# A nanobody against a neutral zinc metallopeptidase

Our target was a neutral zinc metallopeptidase from Alphaproteobacteria: MTAPDLERFDALARAAYQRLPAAFRALCGNVVIHVAEEPEPEILREMGISDPLELSGLFEGVPFGEAEDAAPSHVHLYRRAILAEAAEEGIGLEELVTHVLVHEIGHHFGLSDEDMHAIEEAAE

Our starting binder was a nanobody of 118 residues: QVQLVESGGGLVQPGGSLRLSCAASGFTFSKYAMTWVRQAPGKGPEWIAVITSSGKTRRTDSTKGRFTISRDNAKNTLYLQMTSLKPEDTALYYCAKLGADPEDSEYRGPGTQVTVSS

Modelled complex:
């Protein structure tokens, strides 16, 4: 199977998000999904990361309890890092994308590892 | 088997209060984030609040802070304290594990009806 290009990777990420449990997606609120080959250089500097392949995803969220028109949350997925990890670990690409989505968002909301595991298992 | 059983619903006047309970069994309740969800007639499910295993909470903006989720891990029970109830709060209220698909009855309760009417 040929690795997806960026456009196909974007479609895969959006589909993976829609398969997450509805209660989890409601917790996330208004979410914009961004895909890119690698993180922006500014992001890598801010995080102290020298190897872009070390960052598979990033979640930038806003506090709950605001009005309906609060700024959306942003989830970033980095194609090169995710493909490399999938190949290295022998994991299906869709499974790894789901894992990255759940863990970036779950850590932001303080969810336990057990919660995140259950959310991944319930996906689809 | 995971079992969740809600109670505490009923008919209440606008401005009133109710405390919903959800008795949990068949899993290690204290390890999981739990949610309350409601579904009004003819509408899709609406998430209300979540509480993590450590007791941190998040809630939907749509209830304007009128509903408070809590848990008692020693009693395996989840709660929703509802105040200043309005007719638009009329719905079937059910609890679920955070990871549950709302269409998967294995991971949610059958619900308790809340009706707010004068």

The site combined a hydrophobic helical patch, around target Ala23, Phe24 and Leu27, with a loop from Phe109 to Ser112 and a helix carrying acidic Glu114 and Asp115, then Ala118 and Ile119.

At the outset, binder Trp47, Val50 and Arg58 gathered around target Leu27, with Arg58 also reaching target Phe64. In CDR3, binder Leu98 lay against target Ala23, Phe24, Leu111 and Ile119. In CDR1, the backbone of binder Ala33 hydrogen-bonded to target Asp115. All structures and binding effects here were computed, not measured.

Each design added edits to the best sequence so far, which I'll call the parent sequence. Edited positions always belong to the binder.

## CDR2 and its CDR1 neighbours

Let's begin with Thr52→Tyr. With this edit in place, the binder was predicted to underperform the parent sequence by a wide margin. Threonine had only grazed target Phe109, Gly110 and Leu111, and the tyrosine variant could not be placed reliably. Perhaps there was too little room for a ring.

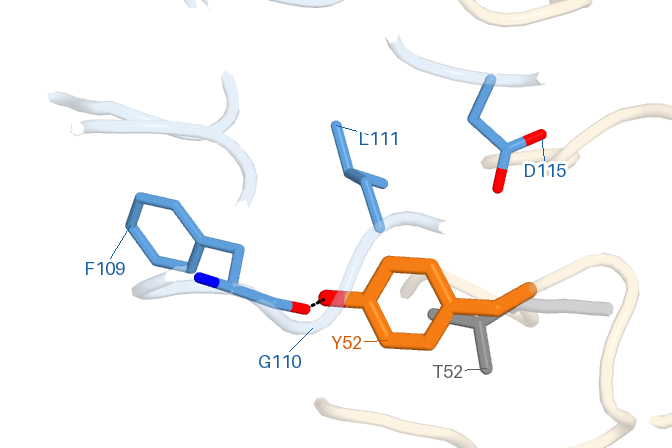
Thr52→Tyr is shown with the old side chain in gray, the new in orange, and target Phe109, Gly110, Leu111 and Asp115 in blue. Only one of the repeated predictions is pictured each time, with dashes for its possible hydrogen bonds; the description keeps to bonds found in a majority of the models.

When Thr52→Val and Arg58→Ser were introduced, predicted binding stayed about the same. Valine, close to threonine in size but nonpolar, settled against target Leu27 and Leu111. Serine kept arginine's contact with target Leu27 but lost Phe64. A gain may have offset a loss, and the parent sequence stayed as it was.

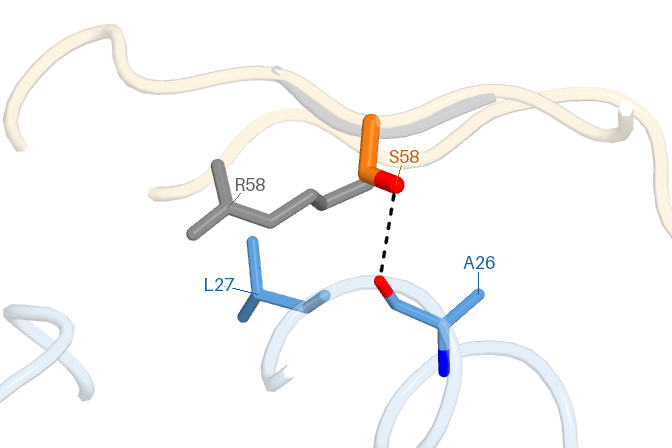
Arg58→Ser appears beside target Ala26 and Leu27, with the old binder laid onto the new pose.

With Tyr32→Ile, Ser54→Glu and Lys56→Ile in place, modelled binding was stronger than for the parent sequence. Ile32 rested against target Glu114, which tyrosine had only brushed. Positions 54 and 56 had lacked steady contacts; now Glu54 skimmed target Gly110, and Ile56 met target Phe64 and Phe109. Elsewhere, binder Thr52 reached target Leu27, and binder Arg58 hydrogen-bonded to that leucine's backbone. Isoleucine against aromatic rings made chemical sense, although no edit could be credited alone. All three were carried forward.

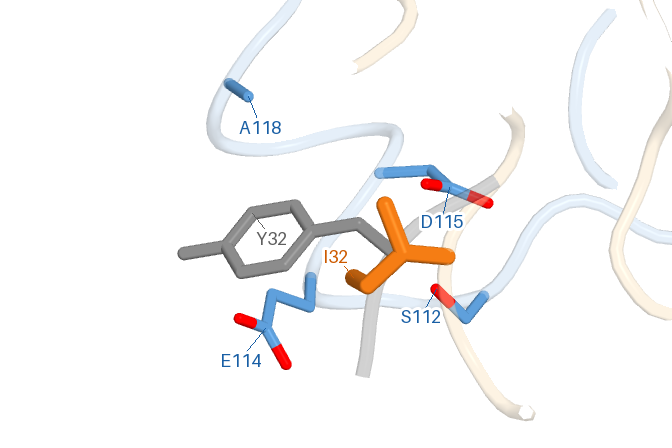
Tyr32→Ile is shown with target Ser112, Glu114, Asp115 and Ala118.

## Along the target's helices

Next came Ala33→Leu, Glu54→Gln and Gly99→Leu, and predicted engagement of the target waned sharply. In the parent sequence, the Ala33 backbone had bonded to target Asp115, Glu54 had skimmed target Gly110, and Gly99 had lightly touched target Ala118, Ile119 and Ala122. The variant had no dependable binding arrangement. Leucines in place of such small residues may have crowded the helix, and the design was dropped.

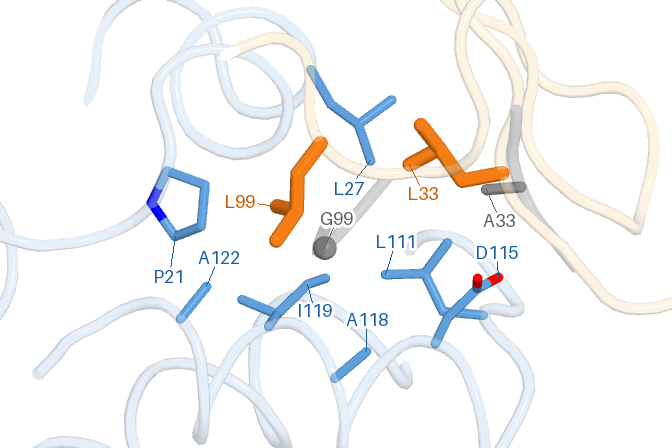
Ala33→Leu and Gly99→Leu are drawn among target residues including Asp115, Ala118, Ile119 and Ala122.

Once Arg58→Ile, Lys97→Asp and Leu98→Ile were made, the binder was expected to bind far worse. Arg58 had held target Leu27 and Phe64, Leu98 had bridged the helices, and Lys97 had made no lasting target contact. Isoleucine could not supply arginine's hydrogen bond, and the charge reversal might have disturbed CDR3. Without a trustworthy structure the cause stayed open, and the parent sequence stood.

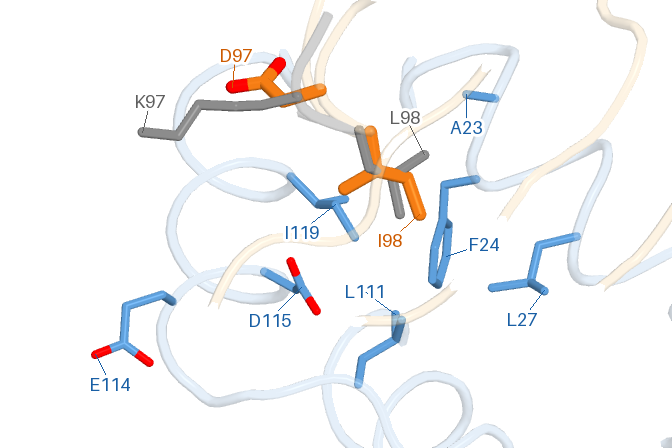
Leu98→Ile and Lys97→Asp appear with target residues including Ala23, Phe24, Asp115 and Ile119.

Introduced by itself, Gly99→Ala gave a computed affinity that was improved. Where glycine had made only glancing contact, alanine nestled against target Ala118 and Ile119, although binder Leu98 lost its own contact with Ile119. Here we can credit a single edit: the added methyl group probably filled a shallow nonpolar gap, and may have steadied the loop. Ala99 joined the parent sequence.

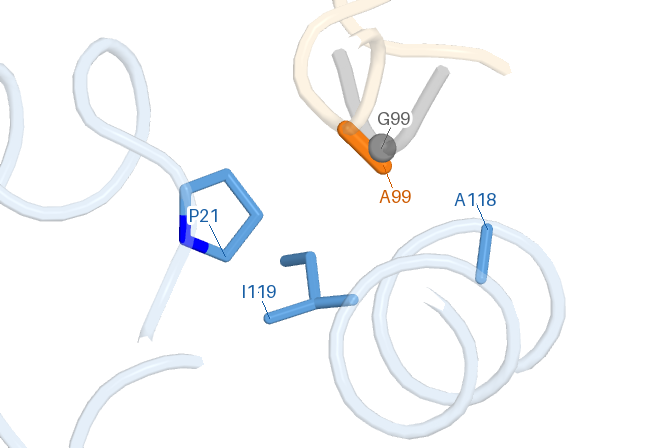
Gly99→Ala is shown beside target Pro21, Ala118 and Ile119.

## Around the target's Phe109 to Ser112 loop

With Ser53→Tyr, Glu54→Asp and Leu98→Met in place, the binder underperformed the parent sequence in the prediction. Tyrosine leaned on target Ser112, which serine had hardly touched, while the shorter aspartate loosened the contact that Glu54 by then made with target Gly110. Methionine kept leucine's partners and added target Ile119. So the added contacts did not explain the result, and the edits were discarded.

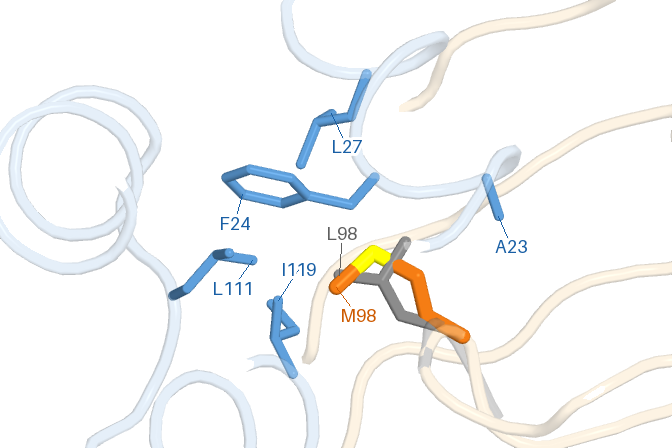
Leu98→Met is drawn with target Ala23, Phe24, Leu27, Leu111 and Ile119.

When Lys31→Arg, Ile32→Tyr and Ile56→Pro were introduced, modelled binding weakened. Arg31 kept a backbone hydrogen bond to target Ser112 and added a salt bridge to target Glu114. Tyr32 also pressed on Glu114, which Ile32 only brushed in this parent sequence. Proline, however, kept target Phe64 and lost Phe109. That loss, or proline's constraint on the backbone, may have outweighed the new contacts. The design was set aside.

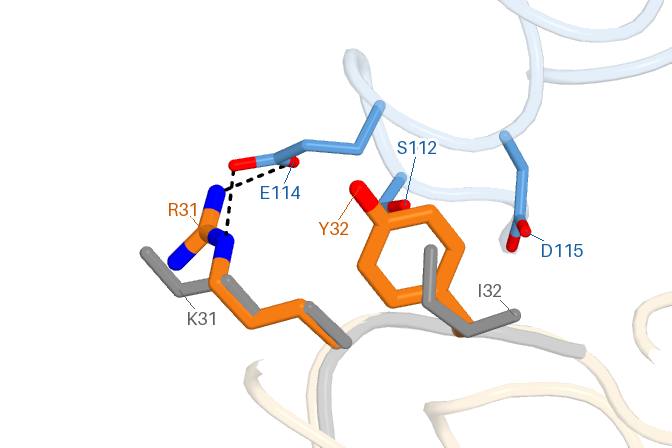
Lys31→Arg and Ile32→Tyr appear beside target Ser112, Glu114 and Asp115.

With Lys31→Arg and Ile32→Tyr joined instead by Ala99→Gly, predicted binding was much weaker than for the parent sequence, which we kept. Arg31 again paired with target Glu114, but the bond to target Ser112 disappeared, and Tyr32 merely grazed target Asp115 and Ala118. Glycine gave up the snug fit against target Ala118 and Ile119, although binder Leu98 regained Ile119. Given alanine's earlier benefit, removing its methyl group probably contributed.

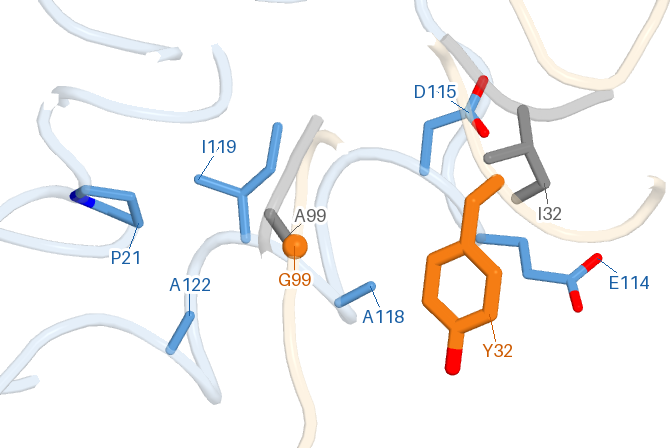
Ala99→Gly and Ile32→Tyr are shown with target residues including Glu114, Asp115, Ala118 and Ile119.

## Target Leu27 and the span of CDR2

For the design with Val50→Ile and Arg58→Leu, computed engagement fell steeply. Both new side chains still lay against target Leu27, Leu58 kept target Phe64, and binder Trp47 gained target Ala22. What went missing was arginine's hydrogen bond to the Leu27 backbone. That may have mattered, but serine had been tolerated at 58 in an earlier pairing, before this bond appeared, and extra bulk at 50 was another possible cause. Neither edit was kept.

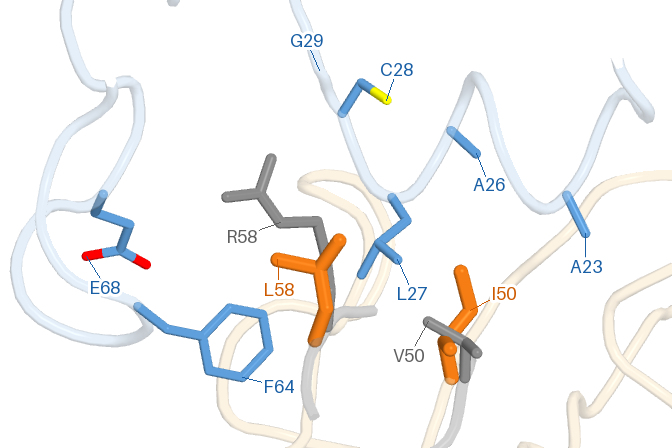
Arg58→Leu and Val50→Ile are drawn with target residues including Ala26, Leu27, Cys28 and Phe64.

Once Glu54→Gly was made, the binder was expected to bind about equally well. Glutamate had rested on target Gly110, whereas glycine had no steady partner, suggesting that this contact contributed little. The parent sequence retained Glu54.

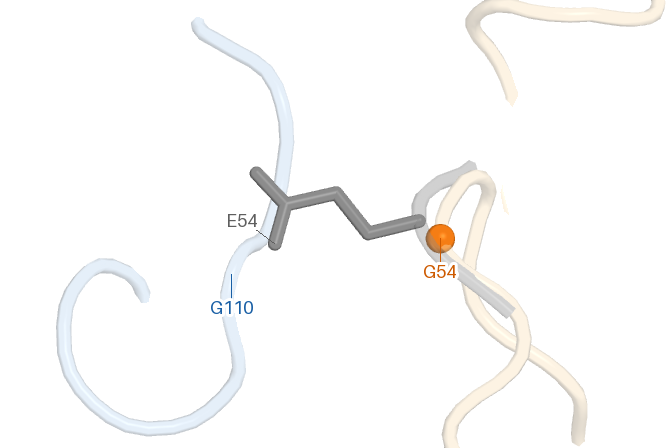
Glu54→Gly appears next to target Gly110.

Introduced together, Ala33→Asp, Ser53→Gln and Ile56→Ser gave a predicted affinity that was severely compromised. Ala33 had bonded to target Asp115, Ser53 had skimmed target Gly110 and Ser112, and Ile56 had covered target Phe64 and Phe109. No convincing complex emerged, so I can only suggest that aspartate was repelled by Asp115, or that serine left the aromatic patch uncovered. These edits went no further.

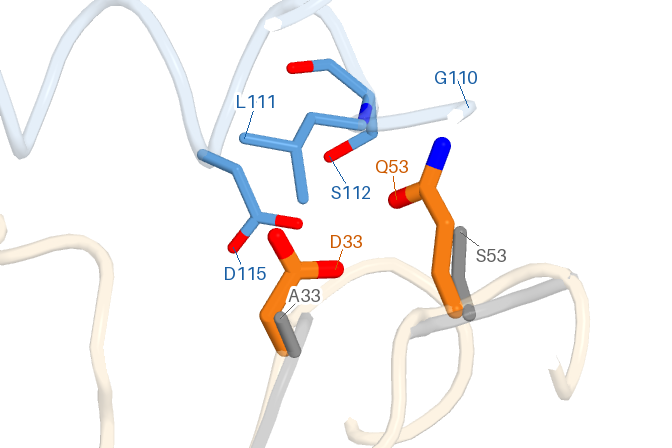
Ala33→Asp and Ser53→Gln are shown near target Gly110, Leu111, Ser112 and Asp115, with the variant laid onto the earlier design's pose.

With Ile32→Val and Val50→Gln in place, the binder was predicted to fall far short of the parent sequence. Ile32 had lightly touched target Glu114 and Asp115, and Val50 had sat against target Leu27. The variant's placement was uncertain, but a longer, polar amide plausibly suited that leucine poorly. The parent sequence was unchanged.

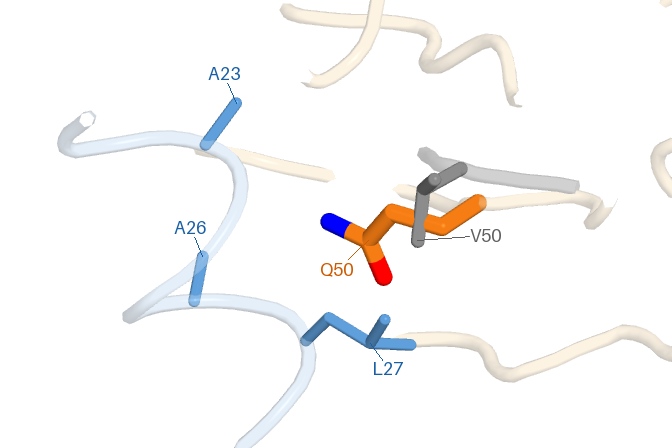
Val50→Gln is drawn beside target Ala23, Ala26 and Leu27.

## Where CDR1 and CDR3 meet the helices

When Lys31→Arg and Leu98→Ile were introduced, predicted binding improved. Arg31 preserved the backbone bond to target Ser112 and lay against target Glu114, forming a salt bridge. Ile98 kept target Ala23 and Phe24, and traded Leu111 for Asp115 and Ile119. Charge pairing and a better fit between the helices could both have helped. Notice that each edit had appeared in poorer designs, so the accompanying edits apparently mattered. Both entered the parent sequence.

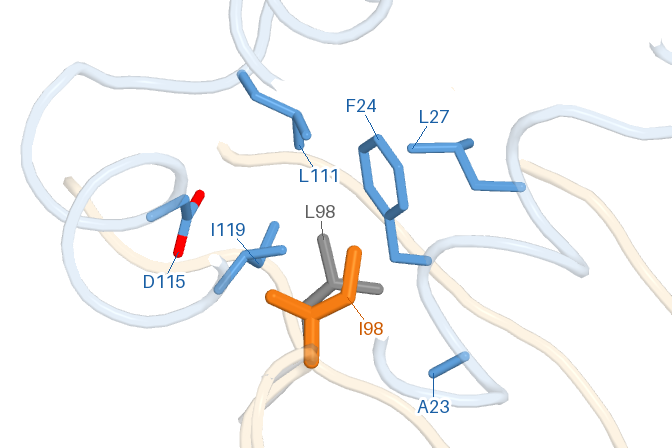
Leu98→Ile appears among target Ala23, Phe24, Leu27, Leu111, Asp115 and Ile119.

With Ile32→Tyr, Ile98→Leu and Ala99→Thr in place, modelled binding was far weaker than for the parent sequence. Tyrosine made fuller contact with target Glu114, but Leu98 held only target Ala23 and Phe24, and binder Thr35 lost target Ala23. Threonine still met target Ala118 and Ile119, though its larger, partly polar side chain may have fitted less well than alanine. These edits were left behind.

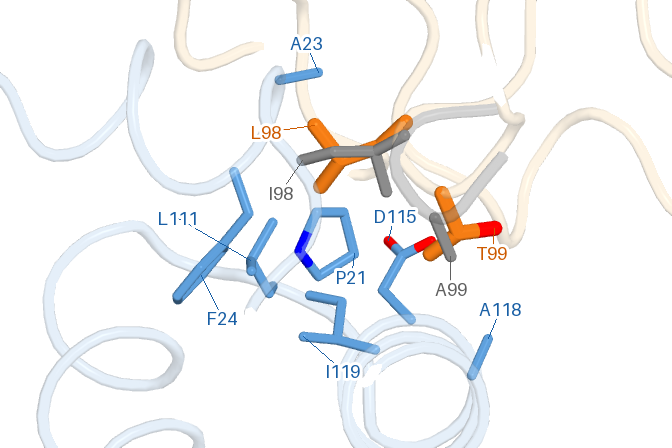
Ile98→Leu and Ala99→Thr are shown with target residues including Ala23, Phe24, Ala118 and Ile119.

## The interface as a whole

The best design overall was this one: QVQLVESGGGLVQPGGSLRLSCAASGFTFSRIAMTWVRQAPGKGPEWIAVITSEGITRRTDSTKGRFTISRDNAKNTLYLQMTSLKPEDTALYYCAKIAADPEDSEYRGPGTQVTVSS

It carried Lys31→Arg, Tyr32→Ile, Ser54→Glu, Lys56→Ile, Leu98→Ile and Gly99→Ala. Its predicted binding was far better than at the start, with moderate confidence in the modelled interface.

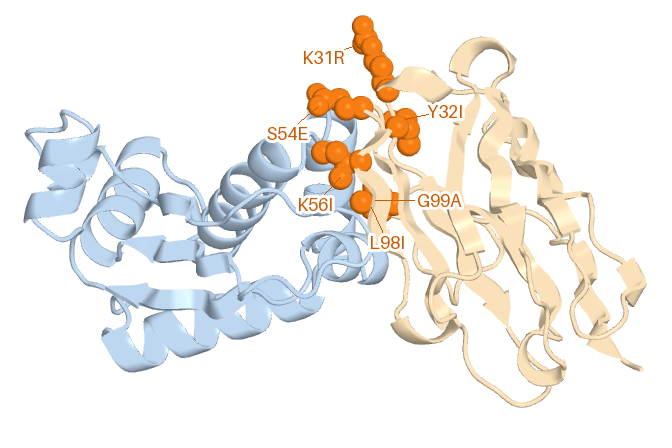
The whole final complex is shown with the target in pale blue, the binder in pale orange, and side chains that differ from the start as orange spheres.

So what did this target want? The predictions favored compact hydrophobic side chains on the binder: alanine at 99 against target Ala118 and Ile119, isoleucine at 98 between the helices, valine at 50 on target Leu27, and isoleucine at 56 by target Phe109. Of these, only alanine's benefit was isolated.

Around that core, they favored specific polar contacts: binder Arg31 with target Glu114 and Ser112, the binder Ala33 backbone with target Asp115, and binder Arg58 with the target Leu27 backbone. Binder position 54 seemed less demanding, while every design that restored tyrosine at 32 fared worse, always alongside other edits.

The predictions argued against tyrosine at binder position 52. More tentatively, because the edits came in groups, they also disfavored anything larger than alanine at 33 or 99, bulkier or polar replacements at 50, proline or serine at 56, and leucine or isoleucine at 58.